Designing a nanobody against a nucleotidyl transferase domain protein

A phenylalanine sits on one of the helices of this site, with a cysteine and several leucines nearby and lysines and acidic residues around them. The target is a polymerase nucleotidyl transferase domain-containing protein from the FCB group of bacteria, and the binder is a 119-residue nanobody.

Target sequence: MGISDQTIEKLRKFCKSCGINTMYLFGSYARNEADSASDLDLLVVFDDNLQLSYLDVLKLKEELEKLTGTRIDLLEEKAIRNPLRRKRILEERVLLYAS

Starting nanobody: QVQLQESGGGLVQSGGSLRLSCAASRNIIIFSTMGWYRQAPGNQRELVASIDILGDTNYVDSVKGRFTISRDIAENTVYLQMNSLNPEDTAVYYCKGRESERRGYVDYWGKGTQVTVSS

Predicted starting complex, target first:
Amino acid sequence: MGISDQTIEKLRKFCKSCGINTMYLFGSYARNEADSASDLDLLVVFDDNLQLSYLDVLKLKEELEKLTGTRIDLLEEKAIRNPLRRKRILEERVLLYAS
Amino acid sequence: QVQLQESGGGLVQSGGSLRLSCAASRNIIIFSTMGWYRQAPGNQRELVASIDILGDTNYVDSVKGRFTISRDIAENTVYLQMNSLNPEDTAVYYCKGRESERRGYVDYWGKGTQVTVSS
Repeated sequence: MGISDQTIEKLRKFCKSCGINTMYLFGSYARNEADSASDLDLLVVFDDNLQLSYLDVLKLKEELEKLTGTRIDLLEEKAIRNPLRRKRILEERVLLYAS
Repeated sequence: QVQLQESGGGLVQSGGSLRLSCAASRNIIIFSTMGWYRQAPGNQRELVASIDILGDTNYVDSVKGRFTISRDIAENTVYLQMNSLNPEDTAVYYCKGRESERRGYVDYWGKGTQVTVSS
């Protein structure tokens, strides 16, 4: 199960509108292995001049879930602490948007 | 919790332009929708323009082609550029931000700024 072109267009529009510098797809959707229970895993880098709290990022996740109709795992690149997880994400990520 | 502050109102002659600004005390990306409303004496407050989180805009028919809503995320500010003003545009203009919640939404309003358009 993959991401529709319509959903990709919405994600790109969202990034441009909200000042997101870069967005990648990772996880089962990036591997084209997703099913109906899969979360949409998104890796983001915010514009340097944005001052976002954790609660702000949670609000963005909720808005993305409304836009896509899918559960979202929204991960900031700078927040990845586990080196094995980091390696896996970097190997599989697919670029969706770059400003 | 969230404060909205309008500025840029004033007195202008018919045919003139004004730009309203609405500064927010938190990052404006938390709002699913932001917008401008106006209220003239004796009338109900009406929507003028709105912008959603995707950047899509909506305008009341009477201002289409004359007014433009925009936002600057880095400055936490929403703007209303008002061109070709006429006396019917005279009103107090209010900024609104709508934050989505699990069971509805919360609306935040500014205090308003007066726009007066003379003949």

Every structure and effect on binding here is a computed best guess, and none has been measured. Numbering runs sequentially along each chain, without an antibody scheme, and all replacements are in the nanobody.

At the start, Ile53 and Leu54 of CDR2 lie against target Phe14, CDR1 reaches toward target Leu52, and CDR3 meets target Lys59 and Glu63. Both chains have an Asp56: the nanobody's pairs with target Lys13, and the target's with nanobody Arg26.

The first candidate puts glutamate in place of Leu54, and the result is predicted to bind far more loosely than the starting design. The leucine rests against target Lys13, Phe14 and Leu67, whereas the variant has no reliable placement. The nearby lysine might seem to invite an acid, but burying a carboxylate against two hydrophobic residues probably costs more than a salt bridge could repay.

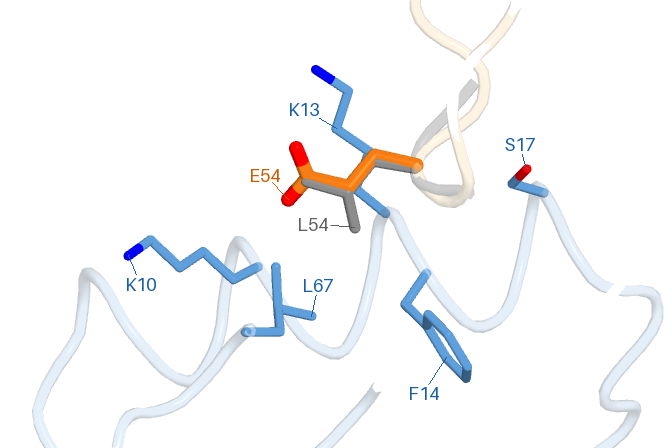
Glutamate (orange) in place of Leu54 (gray), with target Lys13, Phe14, Leu67 and their neighbours in blue. Only one of the repeated predictions is pictured each time, with dashes for its possible hydrogen bonds; the discussion ignores those that don't recur across predictions.

Arginine in place of Leu54 is a probable impairment, and a large one in the prediction. The leucine's packing again gives way to an uncertain pose. Since both signs of charge fail, the trouble is likely to be charge itself in a greasy spot.

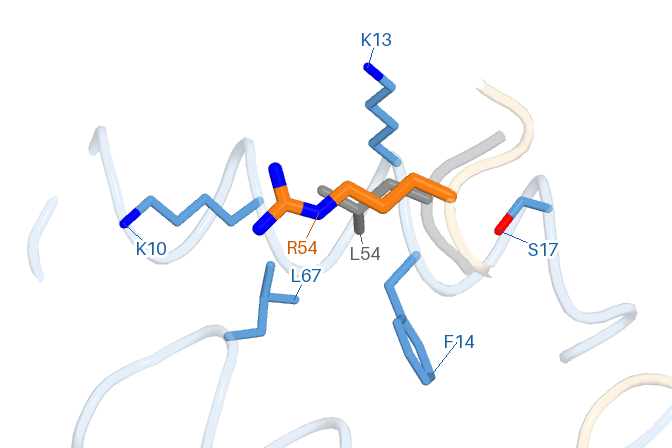
Arginine in place of Leu54, beside target Lys13, Phe14 and Leu67.

Phenylalanine in place of Leu54, with tyrosine in place of Asp56, is computed to be strongly affinity-reducing. No convincing complex forms. The phenyl ring may be too bulky for the leucine's seat, and tyrosine cannot reproduce the salt bridge to target Lys13, but the two effects cannot be separated.

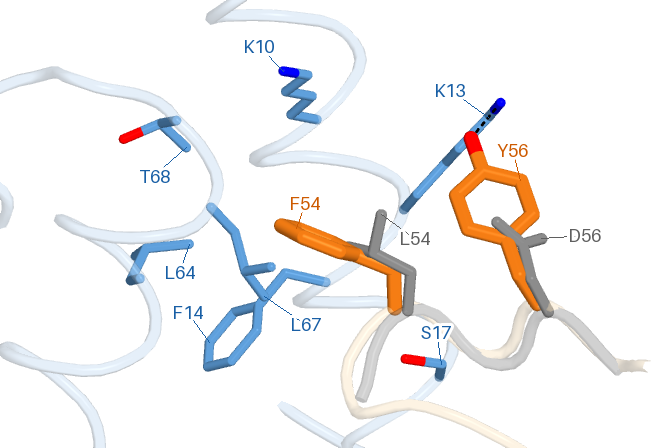
Phenylalanine in place of Leu54 and tyrosine in place of Asp56, near target Lys13, Phe14 and Leu67.

Asparagine in place of Arg26, with tyrosine in place of Ile53, is expected to weaken the complex greatly. Arg26 pairs with target Asp56, while Ile53 fits against target Phe14, Cys18 and Glu63 and hydrogen-bonds through its backbone to Ser17. The variant cannot be placed with confidence, which could reflect the lost charge, the added bulk or both.

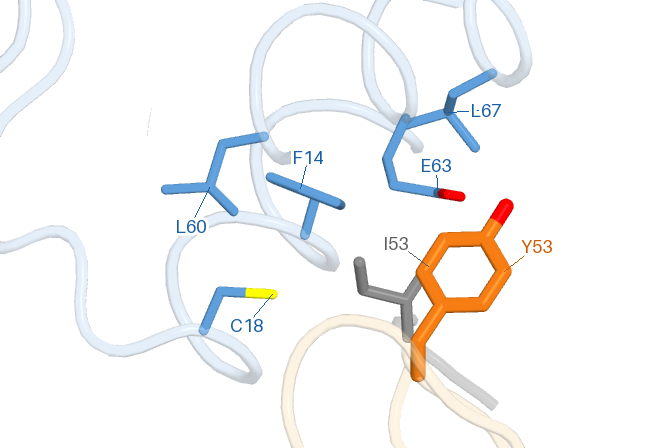
Tyrosine in place of Ile53, among target Phe14, Cys18, Leu60 and Glu63.

With asparagine in place of Ile29, predicted affinity goes up. The isoleucine touches target Cys18, Leu52 and Leu60. Asparagine lets go of both leucines but stays against Cys18 and hydrogen-bonds to its backbone. Nearby, nanobody Asn27 gains hydrogen bonds to target Asp56 and the Gln51 backbone, and nanobody Ile30 gains contact with target Lys59. CDR1 seems to settle into a polar network worth more than the lost packing. This becomes the best design so far.

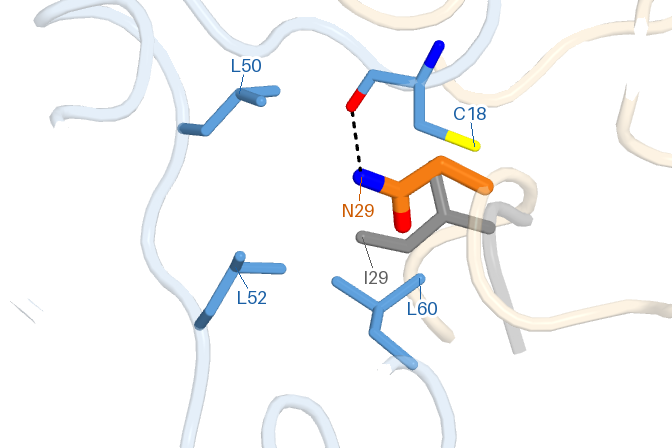
Asparagine in place of Ile29, with target Cys18, Leu50, Leu52 and Leu60.

What asparagine in place of Leu54 does to this new design is lower its modelled affinity sharply. The contacts with target Lys13, Phe14 and Leu67 yield to an unsettled pose. Asparagine is neutral and close to leucine in size, so the objection here appears to extend from charge to polarity in general.

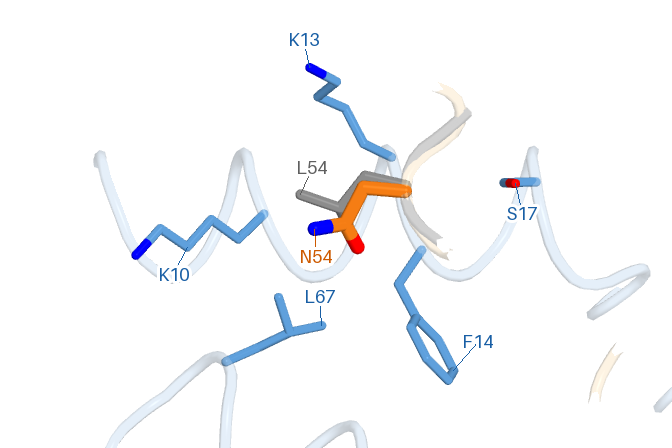
Asparagine in place of Leu54, laid onto the earlier pose beside target Lys13, Phe14 and Leu67.

The next candidate has histidine in place of Ser32 and asparagine in place of Gly55, and it is predicted to bind more tightly than the best design so far. Serine only grazes target Glu63, whereas the longer histidine lies against it and makes a hydrogen bond. Asn55 trades the glycine's backbone hydrogen bond to target Ser17 for packing against that residue, and nanobody Arg71 also loses a hydrogen bond to Ser17, keeping the one to its backbone. The histidine is a tempting explanation, but neither replacement is tested alone. Both are carried forward with Asn29.

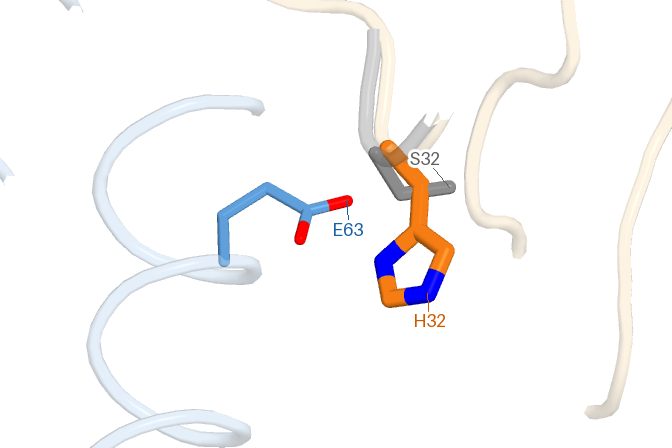
Histidine in place of Ser32, next to target Glu63.

Threonine in place of Asn27, with phenylalanine in place of Tyr105, is modelled as a probable severe impairment. Asn27 touches target Leu52 and bonds to target Gln51 and Asp56, while Tyr105 only brushes target Lys66. Threonine may be too short to span the asparagine's partners, though with paired replacements and no dependable pose that remains a guess.

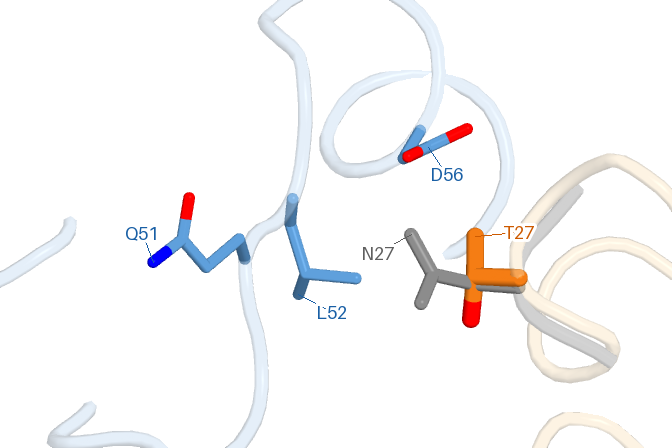
Threonine in place of Asn27, laid onto the earlier pose near target Gln51, Leu52 and Asp56.

Tryptophan in place of Asp56 reads as strongly affinity-reducing in the prediction. The salt bridge to target Lys13 disappears and the nanobody adopts a different pose, with the tryptophan against target Lys59 and hydrogen-bonded to Glu63. These new contacts apparently do not make up for leaving the original arrangement.

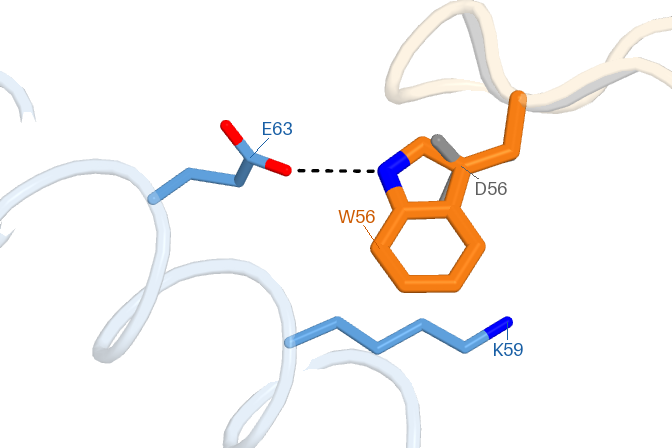
Tryptophan in place of Asp56, near target Lys59 and Glu63, with the old binder laid onto the new pose.

Arginine in place of Asp56 is expected to leave the complex much weaker. A positive charge now stands where the aspartate pairs with target Lys13, presumably turning attraction into repulsion, and no clear binding mode emerges.

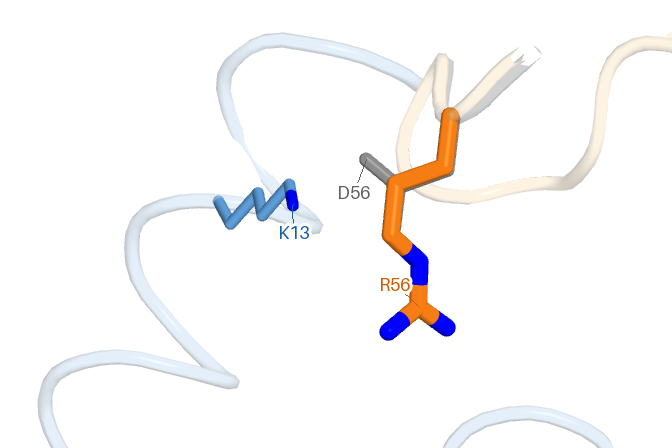
Arginine in place of Asp56, laid onto the earlier pose beside target Lys13.

With isoleucine in place of Asn29 and alanine in place of Glu99, computed affinity goes down steeply. Isoleucine recovers target Leu52 and Leu60 but gives up the bond to the Cys18 backbone. Nanobody Asn27 loses its hydrogen bonds, and Ile30 its contact with target Leu60. Alanine meanwhile abandons the glutamate's packing and salt bridge with target Lys59. Both replacements plausibly contribute, and a new bond from the nanobody's Gly104 backbone to target Lys66 does not rescue them.

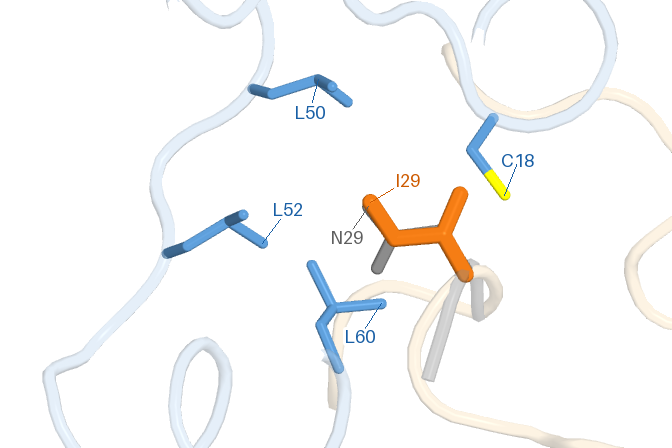
Isoleucine in place of Asn29, with target Cys18, Leu50, Leu52 and Leu60.

The effect of valine in place of Asp56 is to lower predicted affinity greatly. Valine offers target Lys13 no charge, and the pose becomes uncertain. Since a small side chain fails as tryptophan and arginine do, the missing carboxylate is the likeliest common cause.

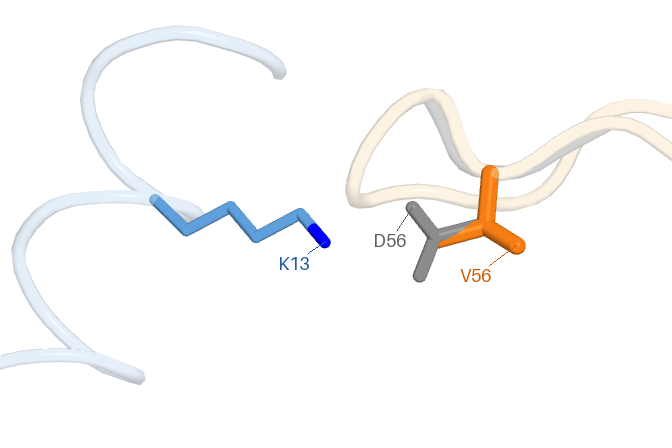
Valine in place of Asp56, laid onto the earlier pose beside target Lys13.

Another candidate carries leucine in place of Asn55 and tyrosine in place of Asp56, and it is modelled as a far looser binder than the best design so far. The original pair engages target Ser17 and Lys13, while the new pair finds no trustworthy position. Losing the salt bridge could be enough, so this says little about the leucine.

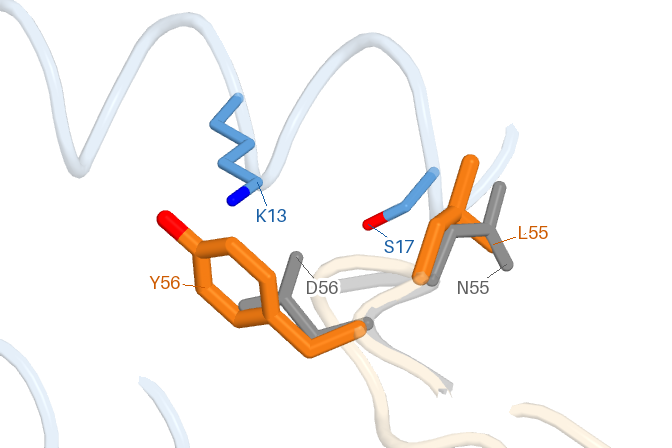
Leucine in place of Asn55 and tyrosine in place of Asp56, laid onto the earlier pose near target Lys13 and Ser17.

Lysine in place of Glu101 is a probable impairment, predicted to be large. Glu101 joins Glu99 in pairing with target Lys59. Reversing its charge likely sets lysine against lysine, and the nanobody no longer docks convincingly.

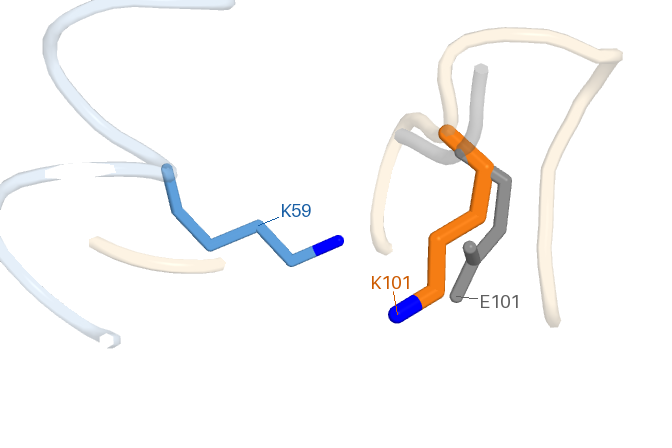
Lysine in place of Glu101, laid onto the earlier pose beside target Lys59.

Arginine in place of Leu54, with serine in place of Asn55, is computed to be heavily affinity-reducing. The old residues lie against target Lys13, Phe14, Leu67 and Ser17, and the new ones cannot be located reliably. Arginine alone already fails in the starting design, so the serine need not be responsible.

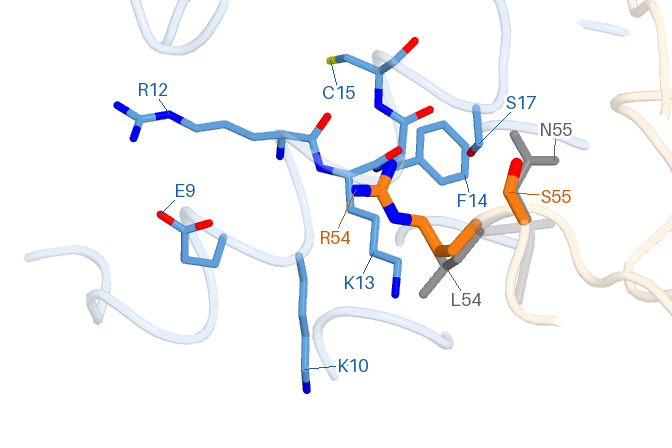
Arginine in place of Leu54 and serine in place of Asn55, laid onto the earlier pose along target Lys10, Lys13, Phe14 and Ser17.

Isoleucine in place of Leu54, with valine in place of Ser100, is expected to weaken the complex severely. Ser100 hydrogen-bonds to target Glu63 and Lys66, and through its backbone to Lys59. Valine lacks the hydroxyl, and isoleucine branches closer to the backbone than leucine, which might spoil the fit against target Phe14. Either could explain why no firm pose appears.

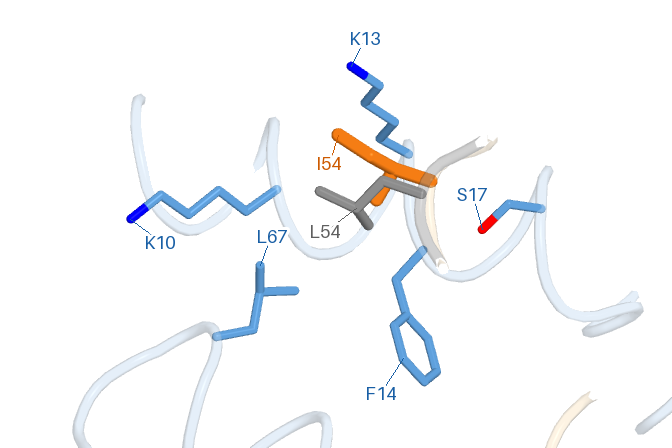
Isoleucine in place of Leu54, laid onto the earlier pose beside target Lys13, Phe14 and Leu67.

With glutamate in place of Ser100, predicted affinity falls a long way. The serine's hydrogen bonds give way to an ill-defined complex. Although target lysines are close, a longer, acidic side chain probably crowds this spot and repels target Glu63.

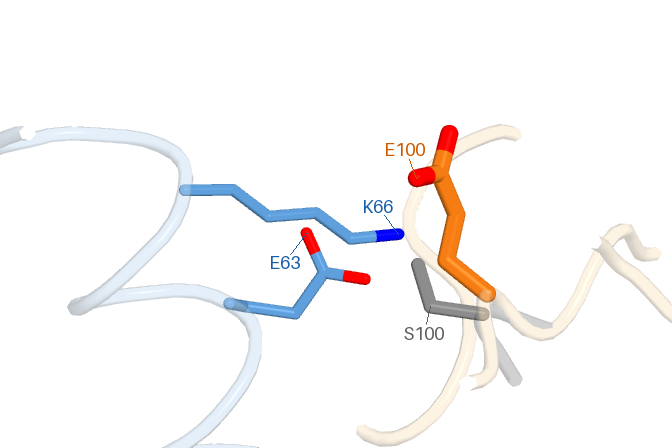
Glutamate in place of Ser100, laid onto the earlier pose near target Glu63 and Lys66.

What leucine in place of Ile53 and serine in place of Asn55 do together is lower modelled affinity greatly. Leucine keeps target Phe14, Glu63 and the backbone bond to Ser17, but loses Cys18. Serine scarcely reaches target Ser17, and nanobody His32 no longer rests against target Glu63. The fit looks looser, though such modest changes do not fully explain so large a drop.

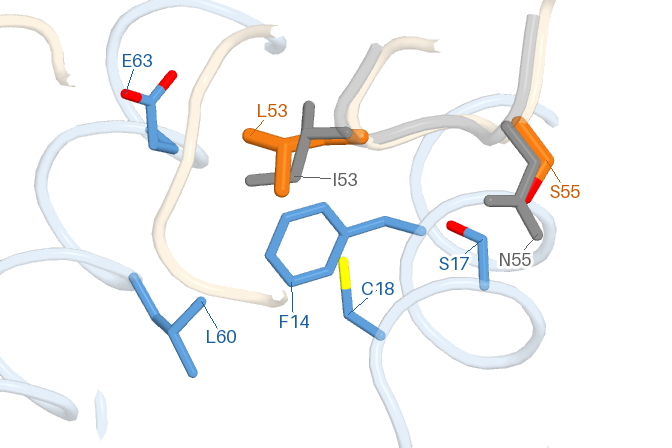
Leucine in place of Ile53 and serine in place of Asn55, with target Phe14, Ser17, Cys18 and Glu63.

The best design overall has asparagine in place of Ile29, histidine in place of Ser32 and asparagine in place of Gly55. It is predicted to bind far better than the start, with moderate confidence in its modelled interface.

Final nanobody: QVQLQESGGGLVQSGGSLRLSCAASRNINIFHTMGWYRQAPGNQRELVASIDILNDTNYVDSVKGRFTISRDIAENTVYLQMNSLNPEDTAVYYCKGRESERRGYVDYWGKGTQVTVSS

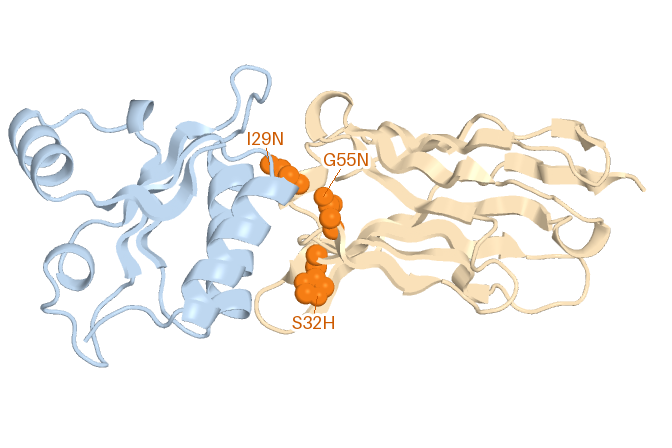
The whole final complex, with the target pale blue, the nanobody pale orange and the side chains that differ from the start as orange spheres.

Against this target, the predictions favor a compact hydrophobic centre surrounded by matched polar groups. Nanobody Ile53 and Leu54 supply the aliphatic surface for target Phe14. Acids face the target's lysines, with nanobody Asp56 at Lys13 and Glu101 at Lys59, probably helped by Glu99. The nanobody's small Ser100 suits the space by target Glu63 and Lys66. In CDR1, Asn29 is preferred to isoleucine and, with Asn27, hydrogen-bonds to the target's backbone. Nanobody His32 and Asn55, facing target Glu63 and Ser17, are favored as a pair.

The predictions argue against charged or polar side chains at nanobody position 54, removing the acid at 56, adding one at 100, or reversing the charge at 101. Even exchanging leucine and isoleucine at 53 or 54 deserves caution, although that evidence comes only from paired replacements.